# Side-chain replacements in a nanobody against chorismate mutase

The target is chorismate mutase from Clostridiaceae: MYSIRGAITVERDTKEEVFTATTELFEKIVEENNLNIKDVFTIIFTATKDIKSAYPAEALRNIGLKHISYMCMQEMDVENSLNKCIRILVLVNGDKRQSEVKNVYLREAINLRPELNEGI

The starting nanobody, numbered sequentially rather than by an antibody scheme: QVQLVESGGGLVQAGGSLRLSCAASGSIDNIIEMGWYRQAPGKERELVAAINSVGRTNYADSVKGRFTISRDNAKNTVYLQMNSLKPEDTAVYYCNFKLWVVRDNRVGKASYWGKGTPVTVSS

Here is the predicted structure of the unmutated complex.
Amino acid sequence: MYSIRGAITVERDTKEEVFTATTELFEKIVEENNLNIKDVFTIIFTATKDIKSAYPAEALRNIGLKHISYMCMQEMDVENSLNKCIRILVLVNGDKRQSEVKNVYLREAINLRPELNEGI
Amino acid sequence: QVQLVESGGGLVQAGGSLRLSCAASGSIDNIIEMGWYRQAPGKERELVAAINSVGRTNYADSVKGRFTISRDNAKNTVYLQMNSLKPEDTAVYYCNFKLWVVRDNRVGKASYWGKGTPVTVSS
């Protein structure tokens, strides 16, 4: 069993932007990790307090991913943290080592990638 | 399983206006982009205008300032307002919706096309 992390931002708090951003993030996670969606059993989302228009999980149910257990939570309100941000934690049945997973950070969330802070 | 129905084409004099509509007849909560393409006889299909999920628009240079794309999210409908029409705008106009889809246990992108609506601009 292994997990994959990611994050993305929206420009405006609308249902359409939340759903499009969430689906874009998940599609990239599937692509980068060569996932079979049937092996995904749980997805946990967080959203910053300034996202109120929709649950990110609805985006994935709407495209047919109904076998997955979803939880949507409010992100911790940490001072000077990134606004309008959706984070994802994907739990996968499989033998991949945690060191082999490819976490995905899109749009303004690219600054949450640990490796981008190492050289600068 | 998504069907697109265009309307609003026809014959118009140069300098005139037309408004194209394209409505989706299925349940769609997963739109990436909506747009209009055109194909003149003997030519390849070309992008005319597109509008993405955040409202950003993209226009072909040949139509900038004359054409306006818009959408009604409640109706899953995209519009093309065509003003100051020229004979070179004569073509079949196709609407296109790009959607997120799940296929073969993967998430991917799919394009859906309308049947096209002919527009003729006479001199």
């Amino acid at each position: 069993m292994y997990s994959i992390r990611g994050a993305i931002t929206v420009e405006r708090d609308t249902k359409e932007e939340v759903f499009t951003a969430t689906t874009e993030l998940f599609e990239k996670i599937v692509e980068e990790n060569n996932l079979n969606i049937k092996d995904v059993f749980t997805i946990i989302f967080t959203a910053t307090k300034d996202i109120k228009s929709a649950y990110p999980a609805e985006a994935l149910r709407n495209i047919g991913l109904k076998h997955i257990s979803y939880m949507c939570m409010q992100e911790m309100d940490v001072e000077n943290s990134l606004n309008k941000c959706i984070r994802i934690l994907v739990l996968v049945n499989g033998d991949k080592r945690q060191s082999e997973v490819k976490n995905v950070y899109l749009r303004e969330a690219i600054n949450l990638r640990p490796e981008l802070n190492e050289g600068i | 399983q998504v069907q697109l129905v265009e309307s609003g084409g026809g014959l118009v004099q140069a300098g005139g206006s037309l408004r194209l509509s394209c409505a989706a007849s299925g349940s769609i909560d997963n739109i990436i982009e909506m747009g209009w393409y055109r194909q003149a006889p003997g030519k390849e299909r070309e992008l005319v205008a597109a509008i993405n999920s955040v409202g950003r628009t993209n226009y072909a240079d040949s139509v900038k300032g004359r054409f306006t794309i818009s959408r009604d999210n409640a109706k899953n409908t995209v519009y093309l307002q065509m003003n100051s029409l020229k004979p070179e705008d004569t073509a079949v106009y196709y609407c296109n919706f790009k959607l997120w889809v799940v296929r073969d246990n993967r998430v991917g992108k799919a394009s859906y096309w309308g049947k096209g609506t002919p527009v003729t601009v006479s001199s």

All structures here are computed rather than measured, so read every effect on binding as a prediction.

## Step 1: W100→S/V107→Y

The predicted effect of W100→S/V107→Y on binding is negative relative to the starting design, our first parent. Both positions lie in CDR3, the nanobody's third binding loop, where one loses a large aromatic group and the other gains a ring. Neither design has a reliable modeled position on the target, so contacts cannot explain the result. The parent stays.

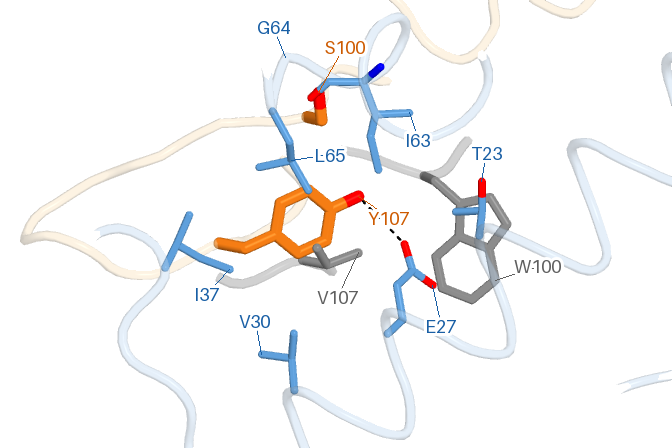
W100→S/V107→Y near target T23, E27, V30 and I63, with old side chains gray, new ones orange and target residues blue. Throughout, dashed lines are the polar contacts of just the one model drawn; some don't hold up in repeat predictions, and the text doesn't count them.

## Step 2: W100→Q

Compared with the parent, W100→Q is predicted to be worse. Glutamine can still donate a hydrogen bond but lacks tryptophan's broad, flat face. That loss may be the cost, though there is no dependable pose to confirm it. W100 is retained.

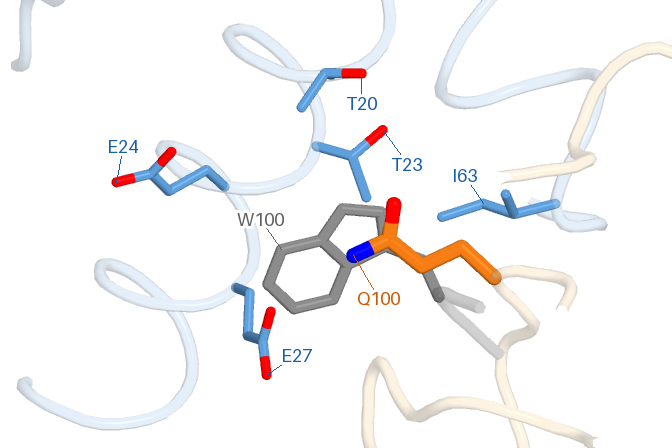
W100→Q with target T20, T23, E24, E27 and I63.

## Step 3: W100→H/V102→I

The binder with W100→H/V102→I is a weaker predicted hit than the parent. Histidine puts a smaller, more polar ring in CDR3, while isoleucine adds one carbon nearby. The pose remains uncertain and the two effects cannot be separated. Both replacements are dropped.

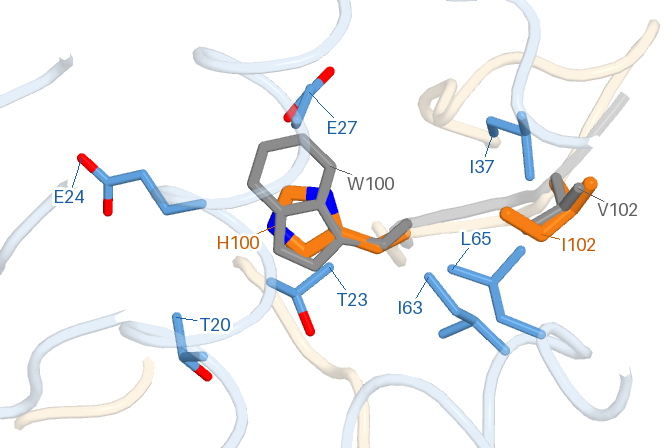
W100→H/V102→I with target T23, E27, I37, I63 and L65.

## Step 4: R56→A

The computed effect of R56→A on binding is neutral. Alanine removes a long, positively charged side chain from CDR2, but without a settled pose we cannot say why this matters so little. The parent keeps R56.

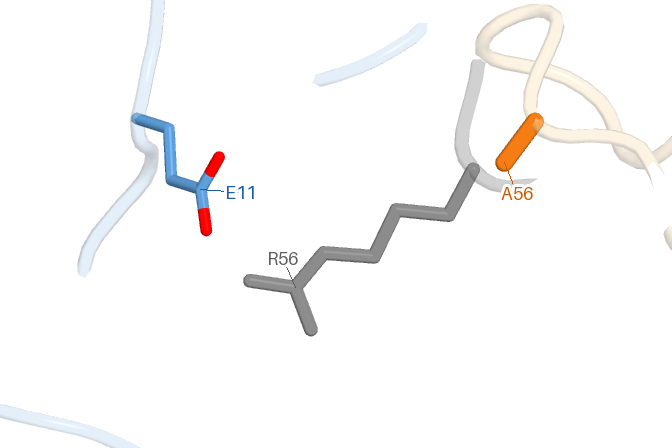
R56→A with target E11.

## Step 5: V107→Y

Against the parent, V107→Y comes out worse in the prediction and is set aside. No trustworthy contacts are available, although tyrosine may be too bulky for this CDR3 site. Because this replacement is unfavorable alone, we cannot assume that W100→S causes the decline in step 1.

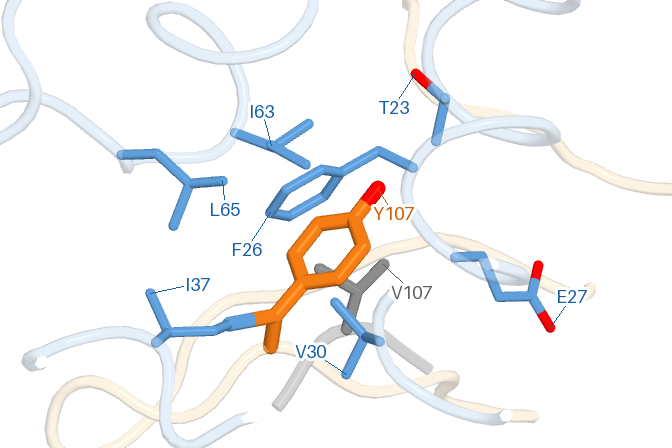
V107→Y with target T23, F26, E27 and V30.

## Step 6: N105→W

With N105→W, the nanobody is expected to bind more weakly than the parent. A compact polar amide in CDR3 becomes the largest aromatic side chain. Crowding is a possible cause, but the modeled complex is too uncertain to show it. N105 stays.

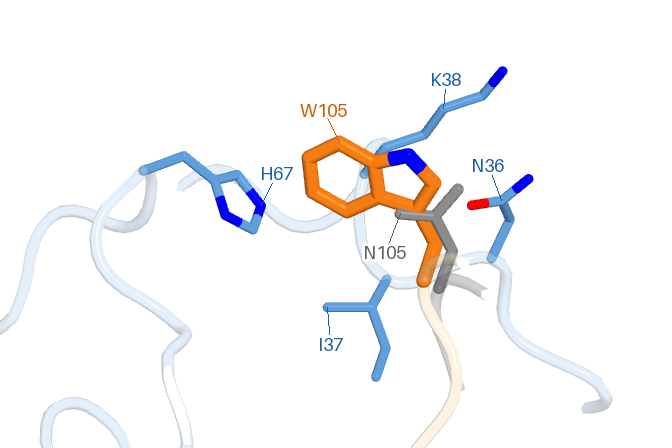
N105→W with target N36, I37, K38 and H67.

## Step 7: S53→D

The effect of S53→D on predicted binding is negative. Aspartate adds some bulk and a negative charge to CDR2, and a charged group is costly to pull out of water without a partner. With the pose unresolved, that explanation is tentative. The parent is unchanged.

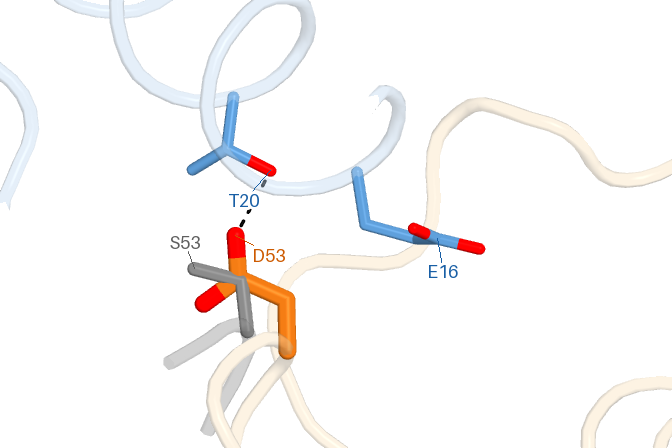
S53→D with target E16 and T20.

## Step 8: N30→V

Set beside the parent, N30→V is computed to be equivalent. This CDR1 position trades a polar amide for a nonpolar branch of similar size. Neither version docks convincingly, leaving no contacts to compare, and the parent keeps N30.

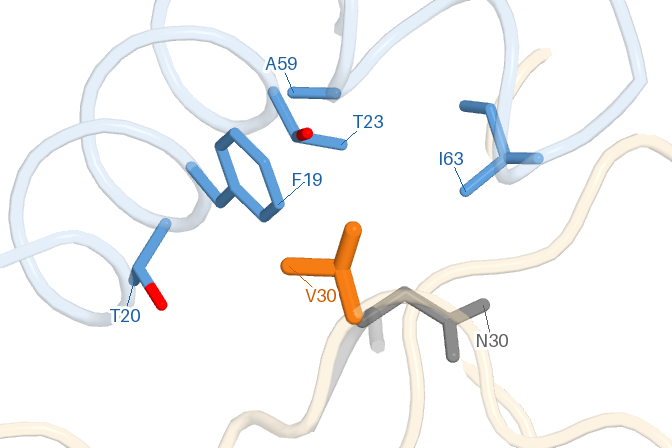
N30→V with target F19, T20, T23, A59 and I63.

## Step 9: V54→S

The binder with V54→S is a stronger predicted hit than the parent. Where the valine version has no well-defined placement, this one does: S54, in CDR2, rests against target E17 and hydrogen-bonds through its own backbone to target R12.

A small polar side chain plausibly suits these charged neighbors better than a greasy one. Since the hydrogen bond uses the backbone, serine may help by letting the loop approach. This design becomes the parent.

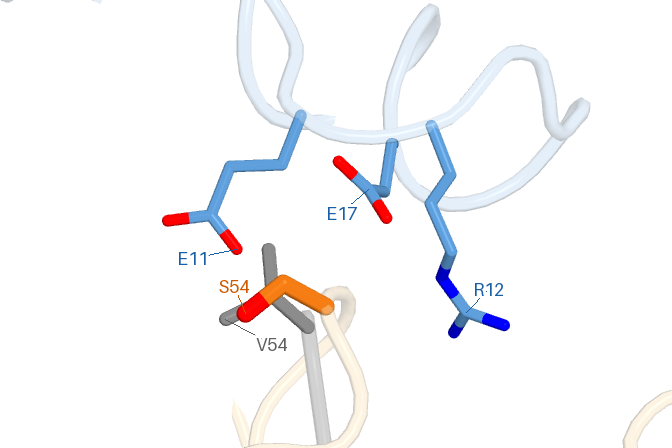
V54→S with target E11, R12 and E17.

## Step 10: W100→F

The modeled effect of W100→F on binding is positive. In the parent, W100 lies along a target helix, touching T20, T23, E24 and E27 and hydrogen-bonding to T20. F100 keeps the packing against T23, E24 and E27 but gives up T20. Elsewhere, binder S53 loses touch with target E16.

Lost contacts do not explain a gain. Given the results with glutamine and histidine, one inference is that the site favors a largely nonpolar aromatic face, with phenylalanine fitting more easily than tryptophan. F100 is carried forward.

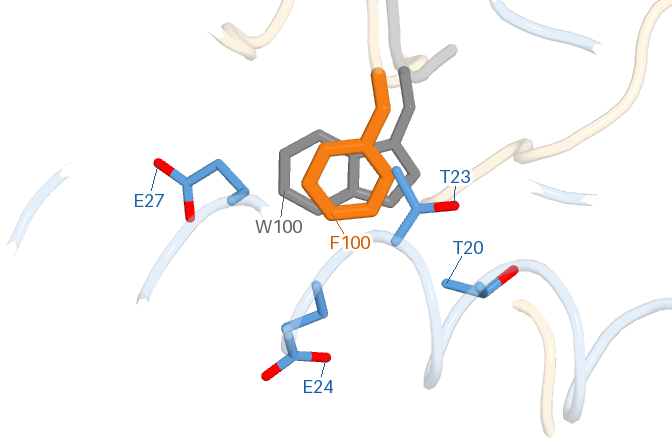
W100→F with target T20, T23, E24 and E27.

## Step 11: S53→R

Relative to the parent, S53→R is predicted to be far worse. Arginine touches target T20, just as serine does, but binder R71 now sits close to target R12, bringing two positive charges together. The long side chain may shift the binder into this unfavorable arrangement. S53 is retained.

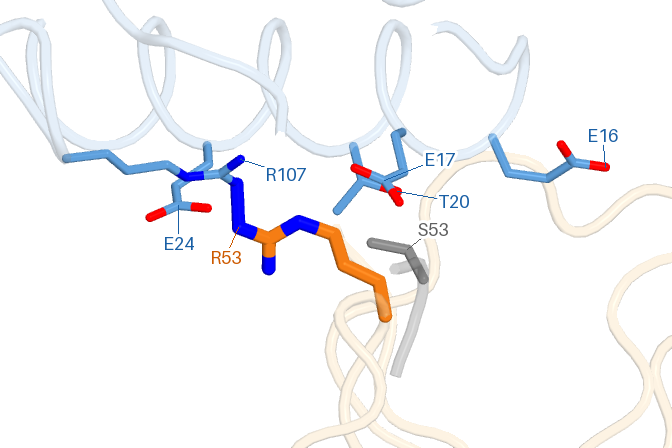
S53→R with the target's E16, E17, T20, E24 and R107.

## Step 12: S53→K

The binder with S53→K is a far weaker predicted hit than the parent. Lysine exchanges serine's contact with target T20 for packing against target E16, without forming a salt bridge, and binder V107 gains a contact with target I63.

Nearby glutamates evidently do not guarantee a benefit from positive charge. Aspartate, arginine and lysine all fare poorly here, suggesting that position 53 needs a small, uncharged side chain. Serine stays.

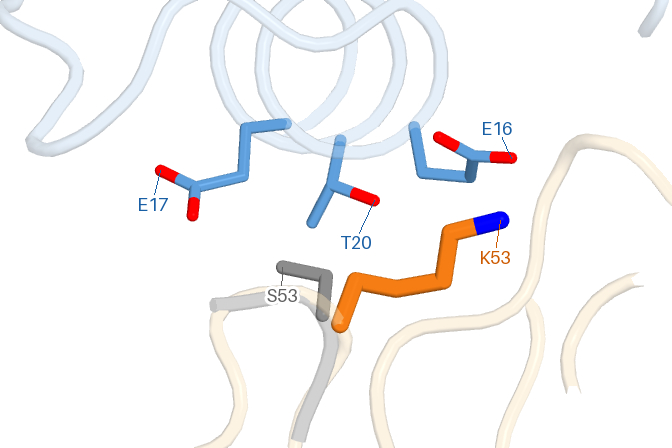
S53→K with target E16, E17 and T20.

## Step 13: F100→Y

The expected effect of F100→Y on binding is neutral. Both rings lie against target T23, E24 and E27, and tyrosine's hydroxyl adds no hydrogen bond to the target. The shared ring probably does the work, since even threonine and glutamate offer hydrocarbon surface to pack against. The parent keeps F100.

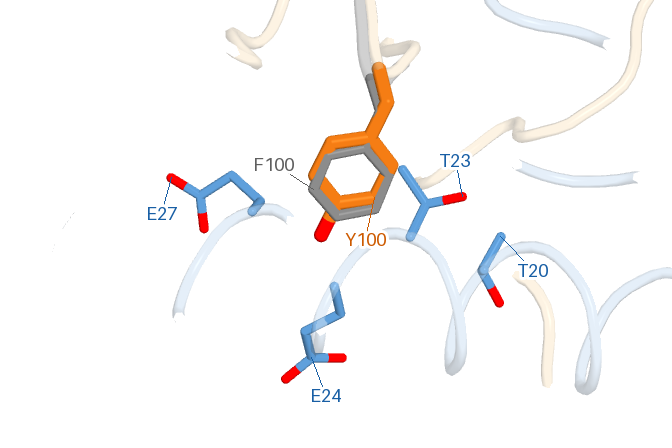
F100→Y with target T20, T23, E24 and E27.

## Step 14: N30→V/K109→R

Compared with the parent, N30→V/K109→R is predicted to be better. In CDR1, N30 hydrogen-bonds to target T23 and the backbone of A59 while touching I63. V30 gives up those bonds and nestles against a mostly nonpolar target patch of F19, T20, A59 and I63. In CDR3, K109 has no consistent partner, whereas R109 forms a salt bridge with target E27. Binder S53 also regains target E16, while binder D29 loses its packing against target F19 and its hydrogen bond to target N62.

Both the new packing and the charge pairing could contribute. N30→V alone is neutral in step 8, but that is in a different parent with no settled pose, so the credit remains with the pair. Both enter the parent.

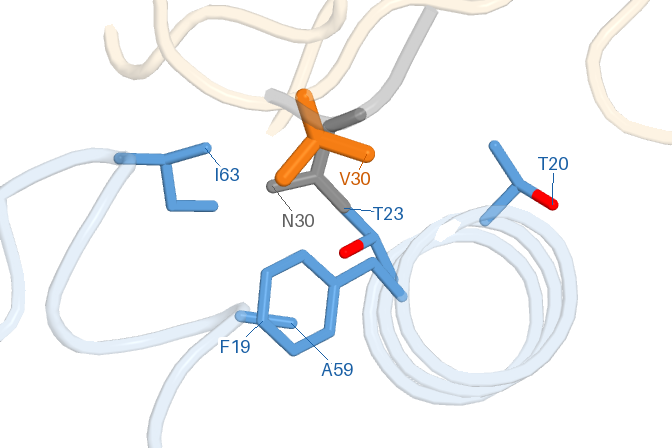
N30→V with target F19, T20, T23, A59 and I63.

## Step 15: N105→L/V107→L

The binder with N105→L/V107→L is predicted to be a hit comparable to the parent. In CDR3, N105 touches target N36 and shares a backbone-to-backbone hydrogen bond with target I37, whereas L105 leans on target K38 and H67. L107 keeps valine's contacts with target F26 and E27 and adds T23.

Meanwhile, the backbone of binder I31 gains a hydrogen bond to target T20, but binder R106 loses its packing against target V30 and its hydrogen bond to target N34. The gains and losses appear to cancel, and neither replacement is kept.

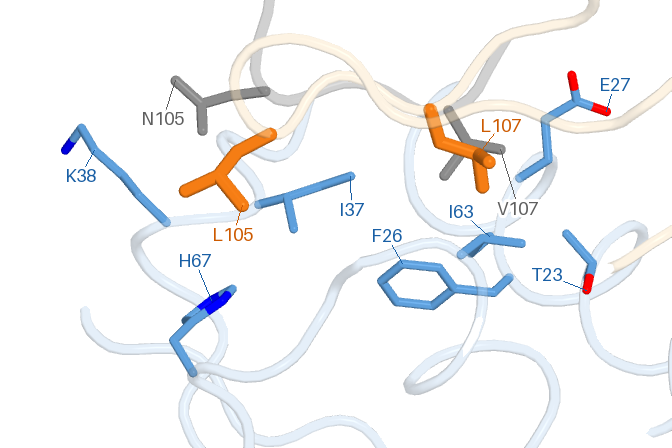
N105→L/V107→L with target T23, F26, E27, I37, K38 and H67.

## Step 16: F100→E

The predicted effect of F100→E on binding is strongly negative. The ring that covers target T23, E24 and E27 is gone, and the nanobody no longer has a reliable pose. Glutamate probably both sacrifices packing and repels the two target glutamates. F100 stays.

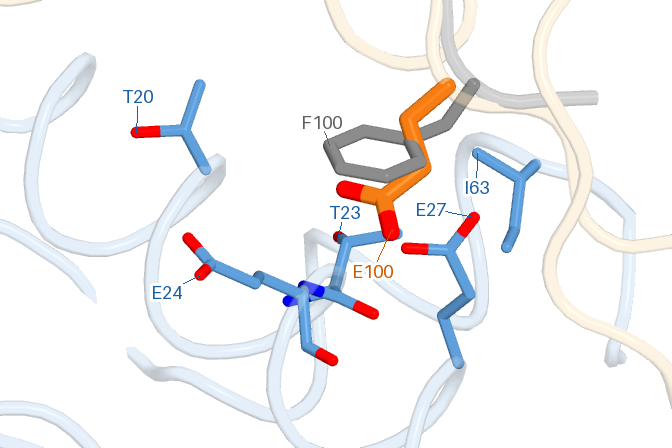
F100→E laid onto the parent's pose, with target T20, T23, E24, E27 and I63.

## The best design overall

The design from step 14 ranks highest. It carries N30→V/V54→S/W100→F/K109→R, has a confidently modeled interface, and is predicted to bind far better than the start.

Its sequence: QVQLVESGGGLVQAGGSLRLSCAASGSIDVIIEMGWYRQAPGKERELVAAINSSGRTNYADSVKGRFTISRDNAKNTVYLQMNSLKPEDTAVYYCNFKLFVVRDNRVGRASYWGKGTPVTVSS

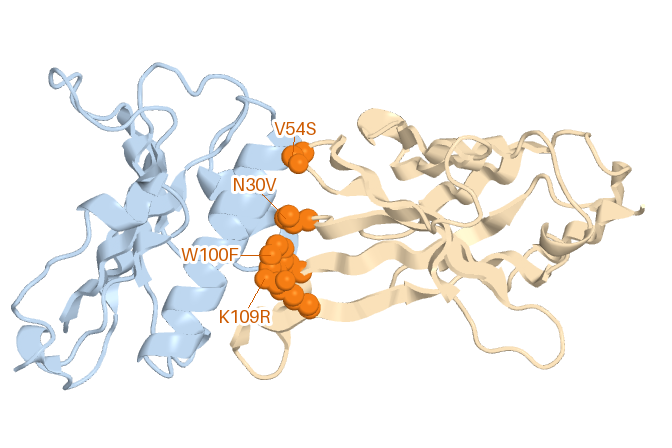
The whole final complex, with the target pale blue, the binder pale orange and the side chains that differ from the start as orange spheres.

## What this target wants from a binder

The predictions favor a binder that covers the target helix running through E16 to E27 with well-fitted nonpolar side chains and meets nearby charges with polar ones. Binder position 100 does best with phenylalanine or tyrosine against target T23, E24 and E27. Valine at 30, on the patch around target F19 and I63, is favored together with arginine at 109, which pairs with target E27.

In CDR2, the models prefer small, neutral, polar side chains: S53 packs against target E16 and T20 and hydrogen-bonds to T20, while S54 meets target E17. Framework N73 adds a hydrogen bond to target E16. Binder R56 forms a salt bridge with target E11, although removing it from the starting design makes little predicted difference.

The rest of CDR3 extends the interface, with V102 against target I63 and L65, V107 against target F26 and E27, and N105 and R106 hydrogen-bonding to target I37 and N34, respectively. Leucines at 105 and 107 are tolerated as a pair.

On the binder, the predictions argue against charge or bulk at 53, tryptophan at 105, tyrosine at 107, and trading the ring at 100 for a flexible polar side chain, especially an acidic one.